The starting design is a 94-residue minibinder against FliW, a flagellar assembly factor from Bacillales, and it sits on the target with its strands and both helices in contact. All structures and outcomes here are computed predictions, judged at the interface, and none is measured.

Target sequence: MKIQSTILGQVEASESEILTFEKGLPGFENENNFILLSIEGNEVYQILQSIHSKEIGFVTANPYLFTSDYTFHLDESTVETLNIESEEDIIALAIVTVKEPFNTSTVNLKAPVIINTTSKKAKQCILENTDYPIRYAIDAQLQKDKG

Starting design: GRYYELYDGGQIEIYDEIKGAEIEITVFVNDDDDMFISVNFLPDDDDEELYKEYNEKVKEYKEFAKELLEKRPDVLEKKKKNFRRLLNYLLRRR

Predicted structure:
């Protein structure tokens, strides 16, 4: 199928890769179907793209690239909502708040998008029992080395 | 208090709060006047009214951004450069 993205233009995608957000995302509760689009040559960032609305998409990143000990606990309601049967099926993605210049962007480590790769169900979850920031600088390691 | 910043090249950052929850919305516009919208909300599964308010805020600020950019042709002239830099960063190969 062909998907339109403001960021990536027209992209070919498989219907089997469609992720279902039963209640959408905060601010987009009527957008229930997204696809995770790879960016060729970029292993850090992906686009979580609405299949229905070309202007609705999110730059996402693997949170473990920003803090290698990233860890979380999913409550029972989330496990049930996402039909999670194994930890091996779970992917966590941090939404990037895109800024200009891009190196001043931040990632939300506090509220990742949790994806069950087997059931294709996903939701954005808040990690209430953690001290992860909602605005973690994407270049924080470089800034620490200089201070 | 609600506030915003408008950057060269059409980036608009909007900051607000609802019930103590922070709202951050960043809007980019490409060469075809399509918007790219980045939001940073904190979910709360137990507060369905908050999610409705988030949805209303996204609609409000999308229209605000559109109107603001229409009144700033100097910003529109630079949006191609800004969007191109974002794409180059995201599509970079090394």
């Amino acid at each position: 199928m062909k998907i339109q993205s403001t960021i990536l233009g027209q992209v070919e995608a498989s219907e089997s890769e469609i992720l279902t957000f039963e209640k959408g995302l905060p601010g987009f509760e009527n957008e229930n179907n997204f696809i995770l689009l790879s960016i060729e040559g970029n292993e850090v960032y992906q686009i979580l793209q609405s299949i229905h609305s070309k202007e609705i998409g999110f730059v996402t990143a693997n949170p473990y690239l920003f803090t290698s000990d990233y860890t979380f606990h999913l409550d029972e309601s989330t496990v049930e909502t996402l039909n999670i049967e194994s930890e091996e099926d779970i992917i966590a993605l941090a939404i990037v708040t895109v800024k200009e210049p891009f190196n001043t962007s931040t990632v939300n480590l506090k509220a990742p998008v949790i994806i069950n790769t087997t059931s294709k169900k996903a939701k954005q979850c808040i990690l209430e029992n953690t001290d992860y920031p909602i605005r973690y600088a994407i270049d924080a390691q470089l800034q620490k080395d200089k201070g | 208090g609600r506030y915003y910043e408008l950057y060269d090249g059409g980036q608009i950052e909007i900051y607000d709060e609802i019930k103590g929850a922070e709202i951050e919305i960043t809007v980019f516009v490409n060469d075809d006047d399509d918007m790219f919208i980045s939001v940073n909300f904190l979910p709360d599964d137990d507060d369905e009214e908050l999610y409705k308010e988030y949805n209303e805020k996204v609609k409000e600020y999308k229209e605000f951004a559109k109107e603001l950019l229409e009144k700033r042709p100097d910003v529109l002239e630079k949006k191609k450069k800004n969007f191109r830099r974002l794409l180059n960063y995201l599509l970079r190969r090394r």

Binder strand 4 runs through the site, with F36 against target I7 and G57 and N40 hydrogen-bonded to target N108. Helix 1 covers the target loop from P26 to E29, while helix 2 lays L86, Y89 and L90 around target F102. Glutamates on strands 2 and 3 pair with target K99 and R135. Each mutant is compared with the current lead, initially this design.

The first mutant is F36N+I37R+L87Y. F36 and helix 2's L87 both lean on target I7, while I37 grazes target E55 and G57. The mutant is far less likely to bind, by the model, and cannot be placed reliably. Adding polarity and bulk around a nonpolar patch may be responsible, but there are no contacts to check.

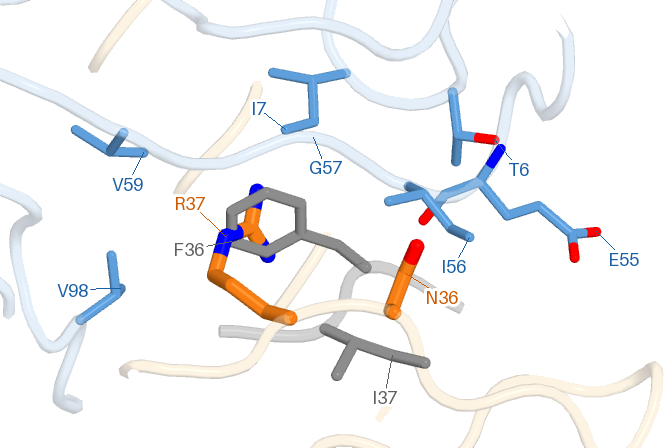
F36N and I37R near target I7, E55 and G57, with old side chains gray, new ones orange and target residues blue. In every panel, a dashed line is a polar contact in that particular model; the text counts only contacts that most of the models share.

In I37L+P43F+N55S, I37 is again changed, along with loop residue P43, which rests on target A111 and Q124 to I126, and helix 1's N55, which meets target G27 and E29. Predicted affinity is higher, and this becomes the current lead. L37 forms a backbone-to-backbone hydrogen bond with target E55, and F43 lies against target P26. S55 bonds to target E29 and the G27 backbone, while binder Y51 gains bonds to the same loop's backbone. The small serine may let the helix settle closer, though the mutations share the credit.

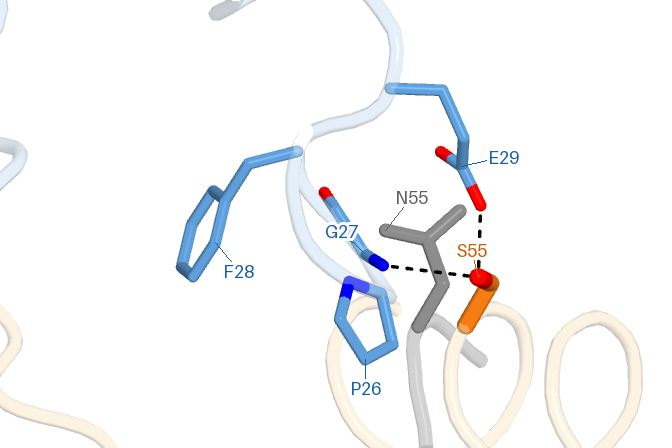
N55S beside target P26, G27, F28 and E29.

S38I changes a strand 4 serine that only brushes target G57 to V59 and V96. The modelled interface deteriorates sharply. Isoleucine reaches target V98, but binder F36 loses target T6, and binder Y51 loses its bond to target L25. Despite the nonpolar surroundings, there is probably too little room for a branched side chain.

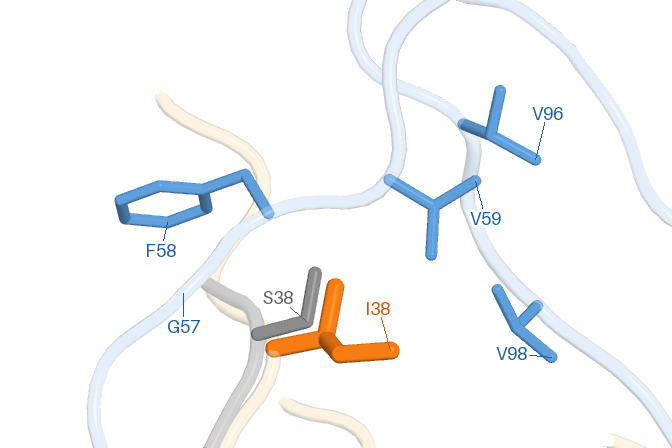
S38I among target G57, F58, V59, V96 and V98.

D45S+R85A+Y89H alters loop residue D45, which contacts target K23 and pairs with K123, and two helix 2 residues: R85, paired with target E100, and Y89, against target F102. Predicted affinity is lower. H89 keeps its contact, but S45 only skims the lysines and A85 has no lasting partner. The lost salt bridges are a plausible cause.

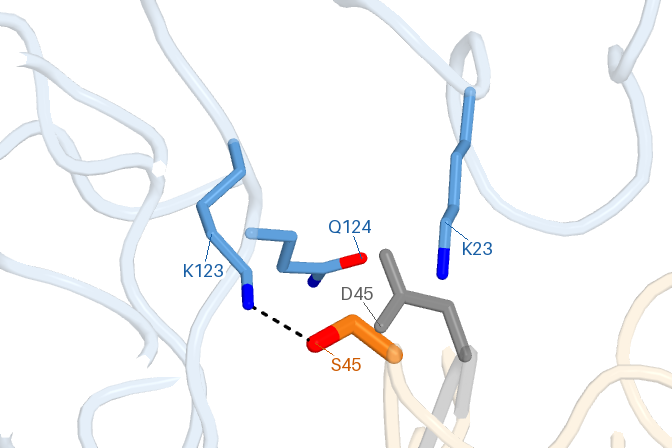
D45S near target K23, K123 and Q124.

F36W+D45N+L86W enlarges F36, now against target T6, I7 and E55 to G57, and L86, against target V98 and F102, and removes the charge D45 offers target K123. This mutant is less likely to bind, by the model. W36 extends to target F58 and W86 to target I7 and V59, while binder D46 takes over the salt bridge. Crowding or the weakened contacts at position 45 may outweigh the wider reach.

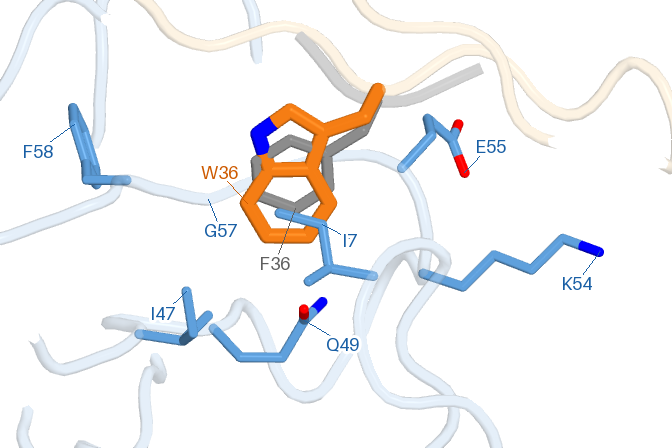
F36W with target I7, K54, E55, G57 and F58.

N40E puts a charge on strand 4, where asparagine hydrogen-bonds to target T97 and N108. The modelled interface deteriorates. Glutamate keeps N108 but loses T97, and helix 1 loses contacts with target P26 and F28. This spot may suit a short, neutral amide that can both donate and accept hydrogen bonds.

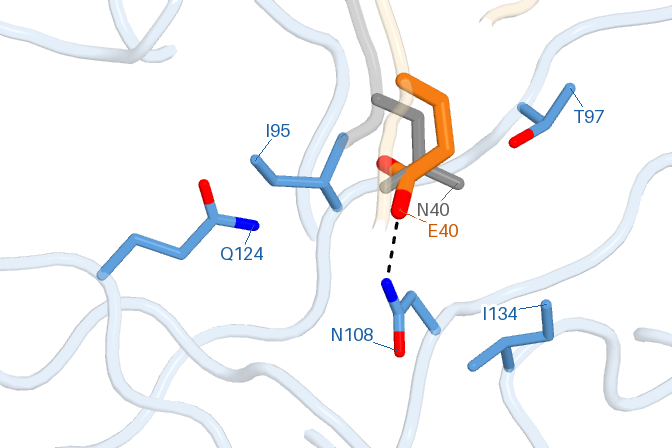
N40E near target T97, N108 and I134.

In E24Q+D46A+F83L, strand 3's E24 starts out paired with target R135, loop residue D46 with target K23, and helix 2's F83 against target I7. Predicted affinity drops. Q24 still touches target T97, but both salt bridges vanish and L83 hardly reaches I7. Any of these losses could matter.

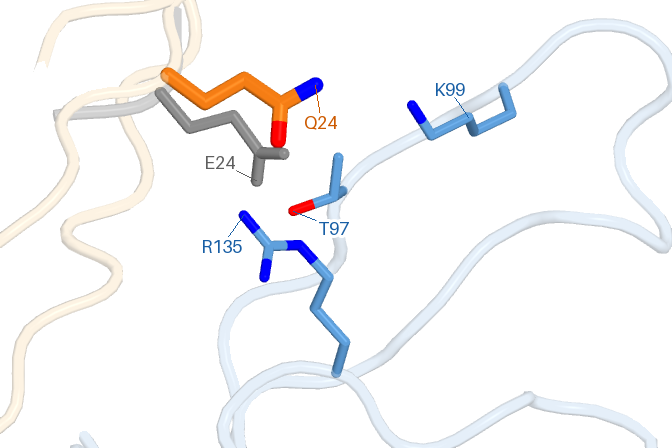
E24Q with target T97, K99 and R135.

Q11S+L87M+L90K changes strand 2's Q11, which lies along target K99 and E100, L87 at target I7, and L90, which nestles against target I39 and Y45. Predicted affinity is much lower. S11 bonds to the target V98 backbone, M87 shifts to target I39, and K90 bonds to the target G41 backbone. The new bonds probably cannot repay the loss of both leucines' nonpolar contacts.

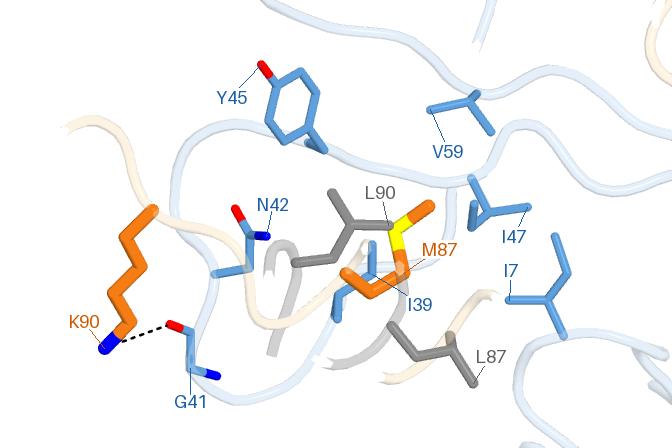
L90K and L87M near target I7, I39, G41 and Y45, with the old binder laid onto the new pose.

F36V+Y51K+L86I involves F36 in the patch around target I7, L86 at target V98 and F102, and Y51, which covers target L25, P26 and E29 and bonds to that loop's backbone. The mutant is far less likely to bind, by the model. I86 keeps its partners, but V36 retains only target T6 and K51 scarcely meets the loop. Losing the surface of both aromatic rings is the likely cost.

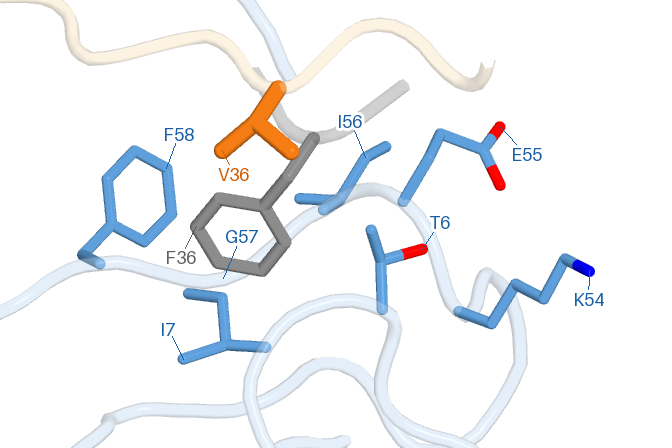
F36V beside target T6, I7, E55 and G57.

G9N adds a side chain to a binder loop that just grazes target E100. The modelled interface improves, and the mutant becomes the current lead. N9 hydrogen-bonds to the E100 backbone, and binder F43 gains contact with target I126. The amide seems to supply a polar anchor that glycine could not.

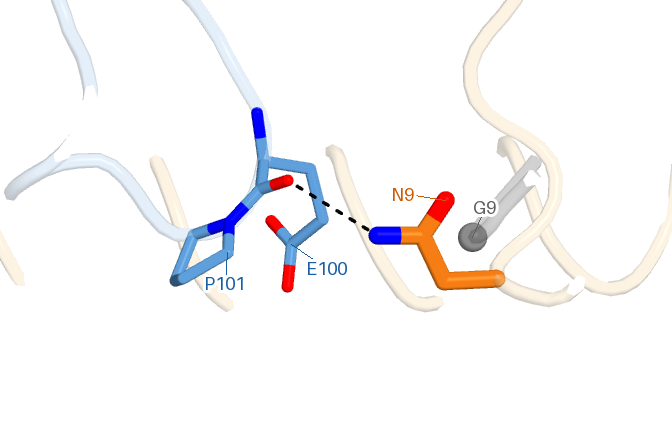
G9N next to target E100 and P101.

N30Q+Y51F+S55Q changes strand 3's N30, against target T6, Y51, against target L25 and P26, and S55, bonded to the target G27 backbone. By the model, binding is much less likely, and no dependable complex emerges. Glutamine may be too long so close to the target loop, though the other mutations could equally be responsible.

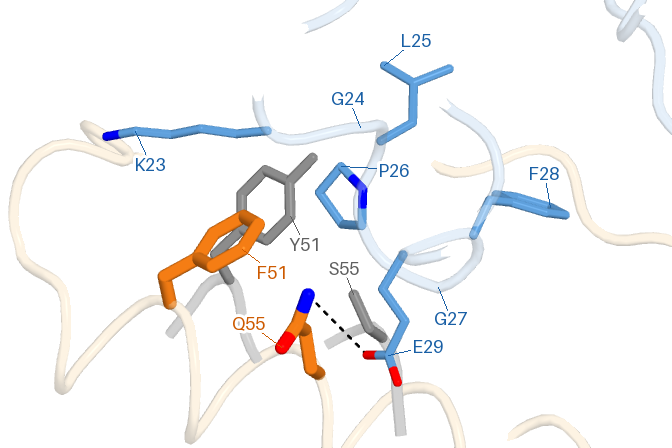
Y51F and S55Q along the target loop from K23 to E29.

E13R+S55D+L90A reverses the strand 2 charge paired with target K99, replaces the serine at target G27, and trims the leucine at target I39 and Y45. The modelled interface deteriorates severely, leaving the binder's position uncertain. Arginine near K99 and aspartate near target E29 could both be repelled, and alanine offers little nonpolar surface.

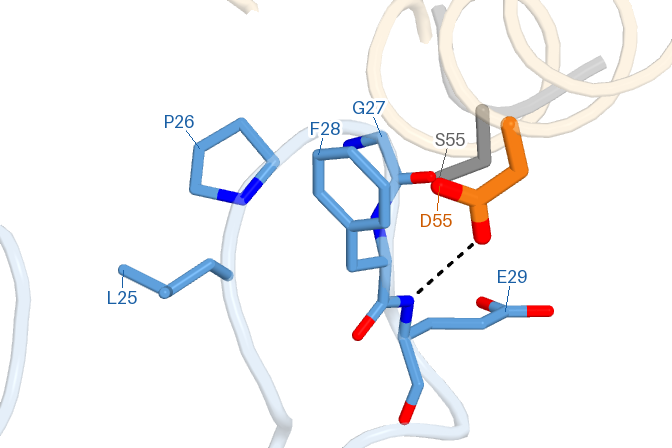
S55D beside target L25 to E29.

N40E returns on the current lead, where N40 bonds to target T97, N108 and the I134 backbone. Predicted affinity is again lower. Glutamate keeps T97 and pairs with target R135, but gives up the N108 and I134 bonds, and binder T26 and F43 also lose contacts. A new salt bridge apparently does not replace the amide's network.

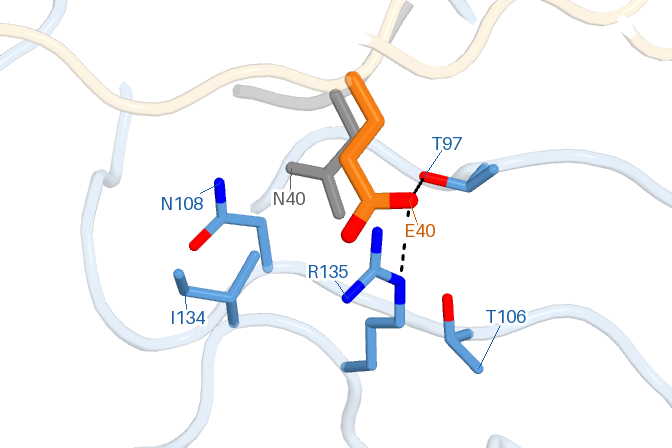
N40E among target T97, N108, I134 and R135.

Q11E charges the glutamine that touches target K99 and bonds to the E100 backbone. Predicted affinity is about the same, and the current lead stays. E11 keeps the bond, while binder E13 loses its pairing with K99. The added charge seems to bring no net benefit.

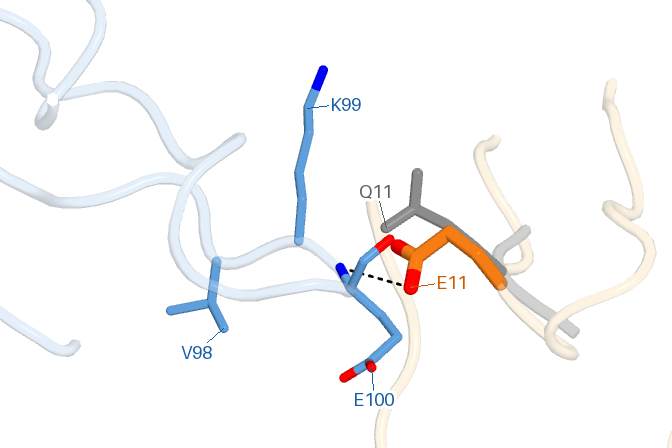
Q11E alongside target V98, K99 and E100.

F36L+Y54A+K66R changes F36, against target T6 and I7, and two helix 1 residues: Y54, against target P26, and K66, which has no regular partner. The mutant is more likely to bind, by the model, and becomes the current lead. L36 reaches target E55 and G57 as well as T6 and I7, A54 just brushes target G27, and R66 stays unengaged. Binder M35 and S55 gain hydrogen bonds to target E55 and F28, respectively. Less bulk may allow closer seating, but no mutation's contribution is isolated.

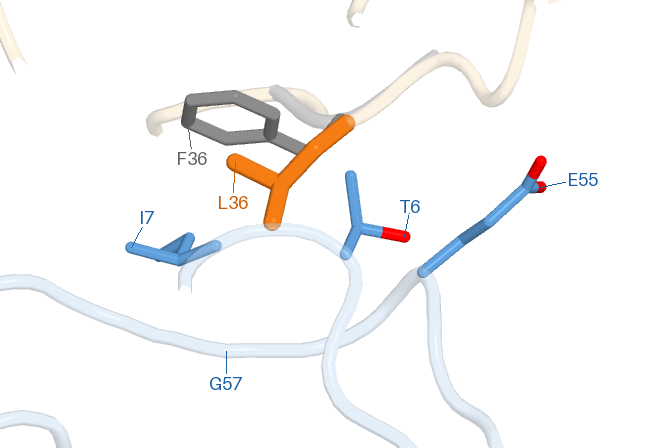
F36L with target T6, I7, E55 and G57.

A21S alters a strand 3 residue lying clear of the target. The modelled interface is essentially unchanged, and the mutation is not kept. Serine finds no partner either, which probably explains the tolerance, although binder N30 loses a bond to target T6.

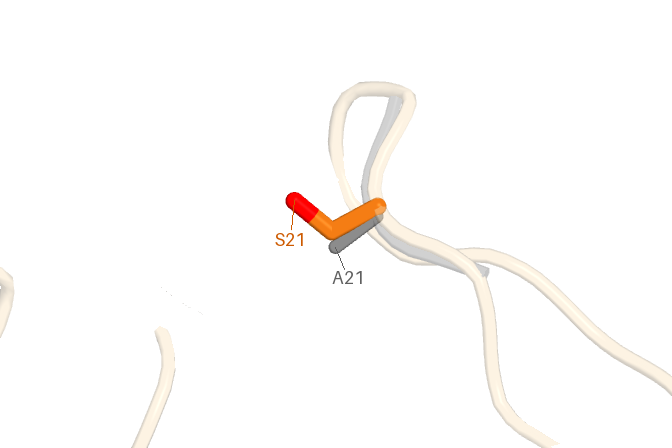
A21S, with no target residue close enough to draw.

E13G removes the side chain paired with target K99. Predicted affinity holds about level, and the current lead stands. Glycine makes no lasting contact, while binder L42 picks up target A111. This salt bridge appears dispensable, perhaps because binder E24 also pairs with K99.

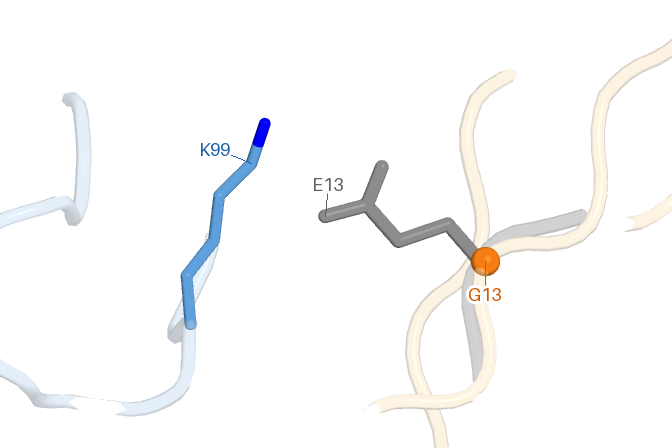
E13G near target K99.

The best design overall carries G9N+F36L+I37L+P43F+Y54A+N55S+K66R. Its interface is confidently modelled, and its predicted affinity is far higher than the starting design's.

Final design: GRYYELYDNGQIEIYDEIKGAEIEITVFVNDDDDMLLSVNFLFDDDDEELYKEASEKVKEYKEFARELLEKRPDVLEKKKKNFRRLLNYLLRRR

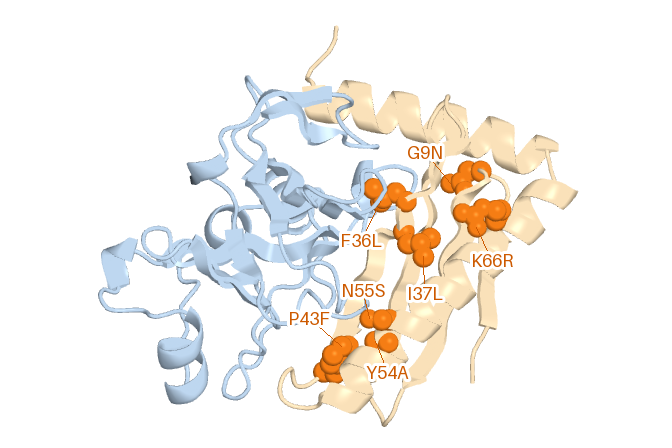
The final complex, with the target pale blue, the binder pale orange and side chains that differ from the start as orange spheres.

The predictions favor a closely fitted strand 4, with leucine at binder position 36 against target I7, a small serine at 38 and a neutral asparagine at 40. They also favor asparagine at 9, reaching the target E100 backbone. These last three preferences rest on single mutations, whereas those at 36 and on the helices come from combinations.

Over the target's P26 loop, the favored binder has tyrosine at 51 and a small hydrogen-bonding residue at 55. Helix 2 does best with F83 and leucines at 86, 87 and 90, covering target I7, V98, F102, I39 and Y45. Acidic residues at binder 24 and 45 suit target R135 and K123, while 11, 13 and 21 allow some latitude. The predictions argue against branched bulk at 38, glutamate at 40 even when it gains a salt bridge, and trading the nonpolar anchors for polar or much smaller side chains.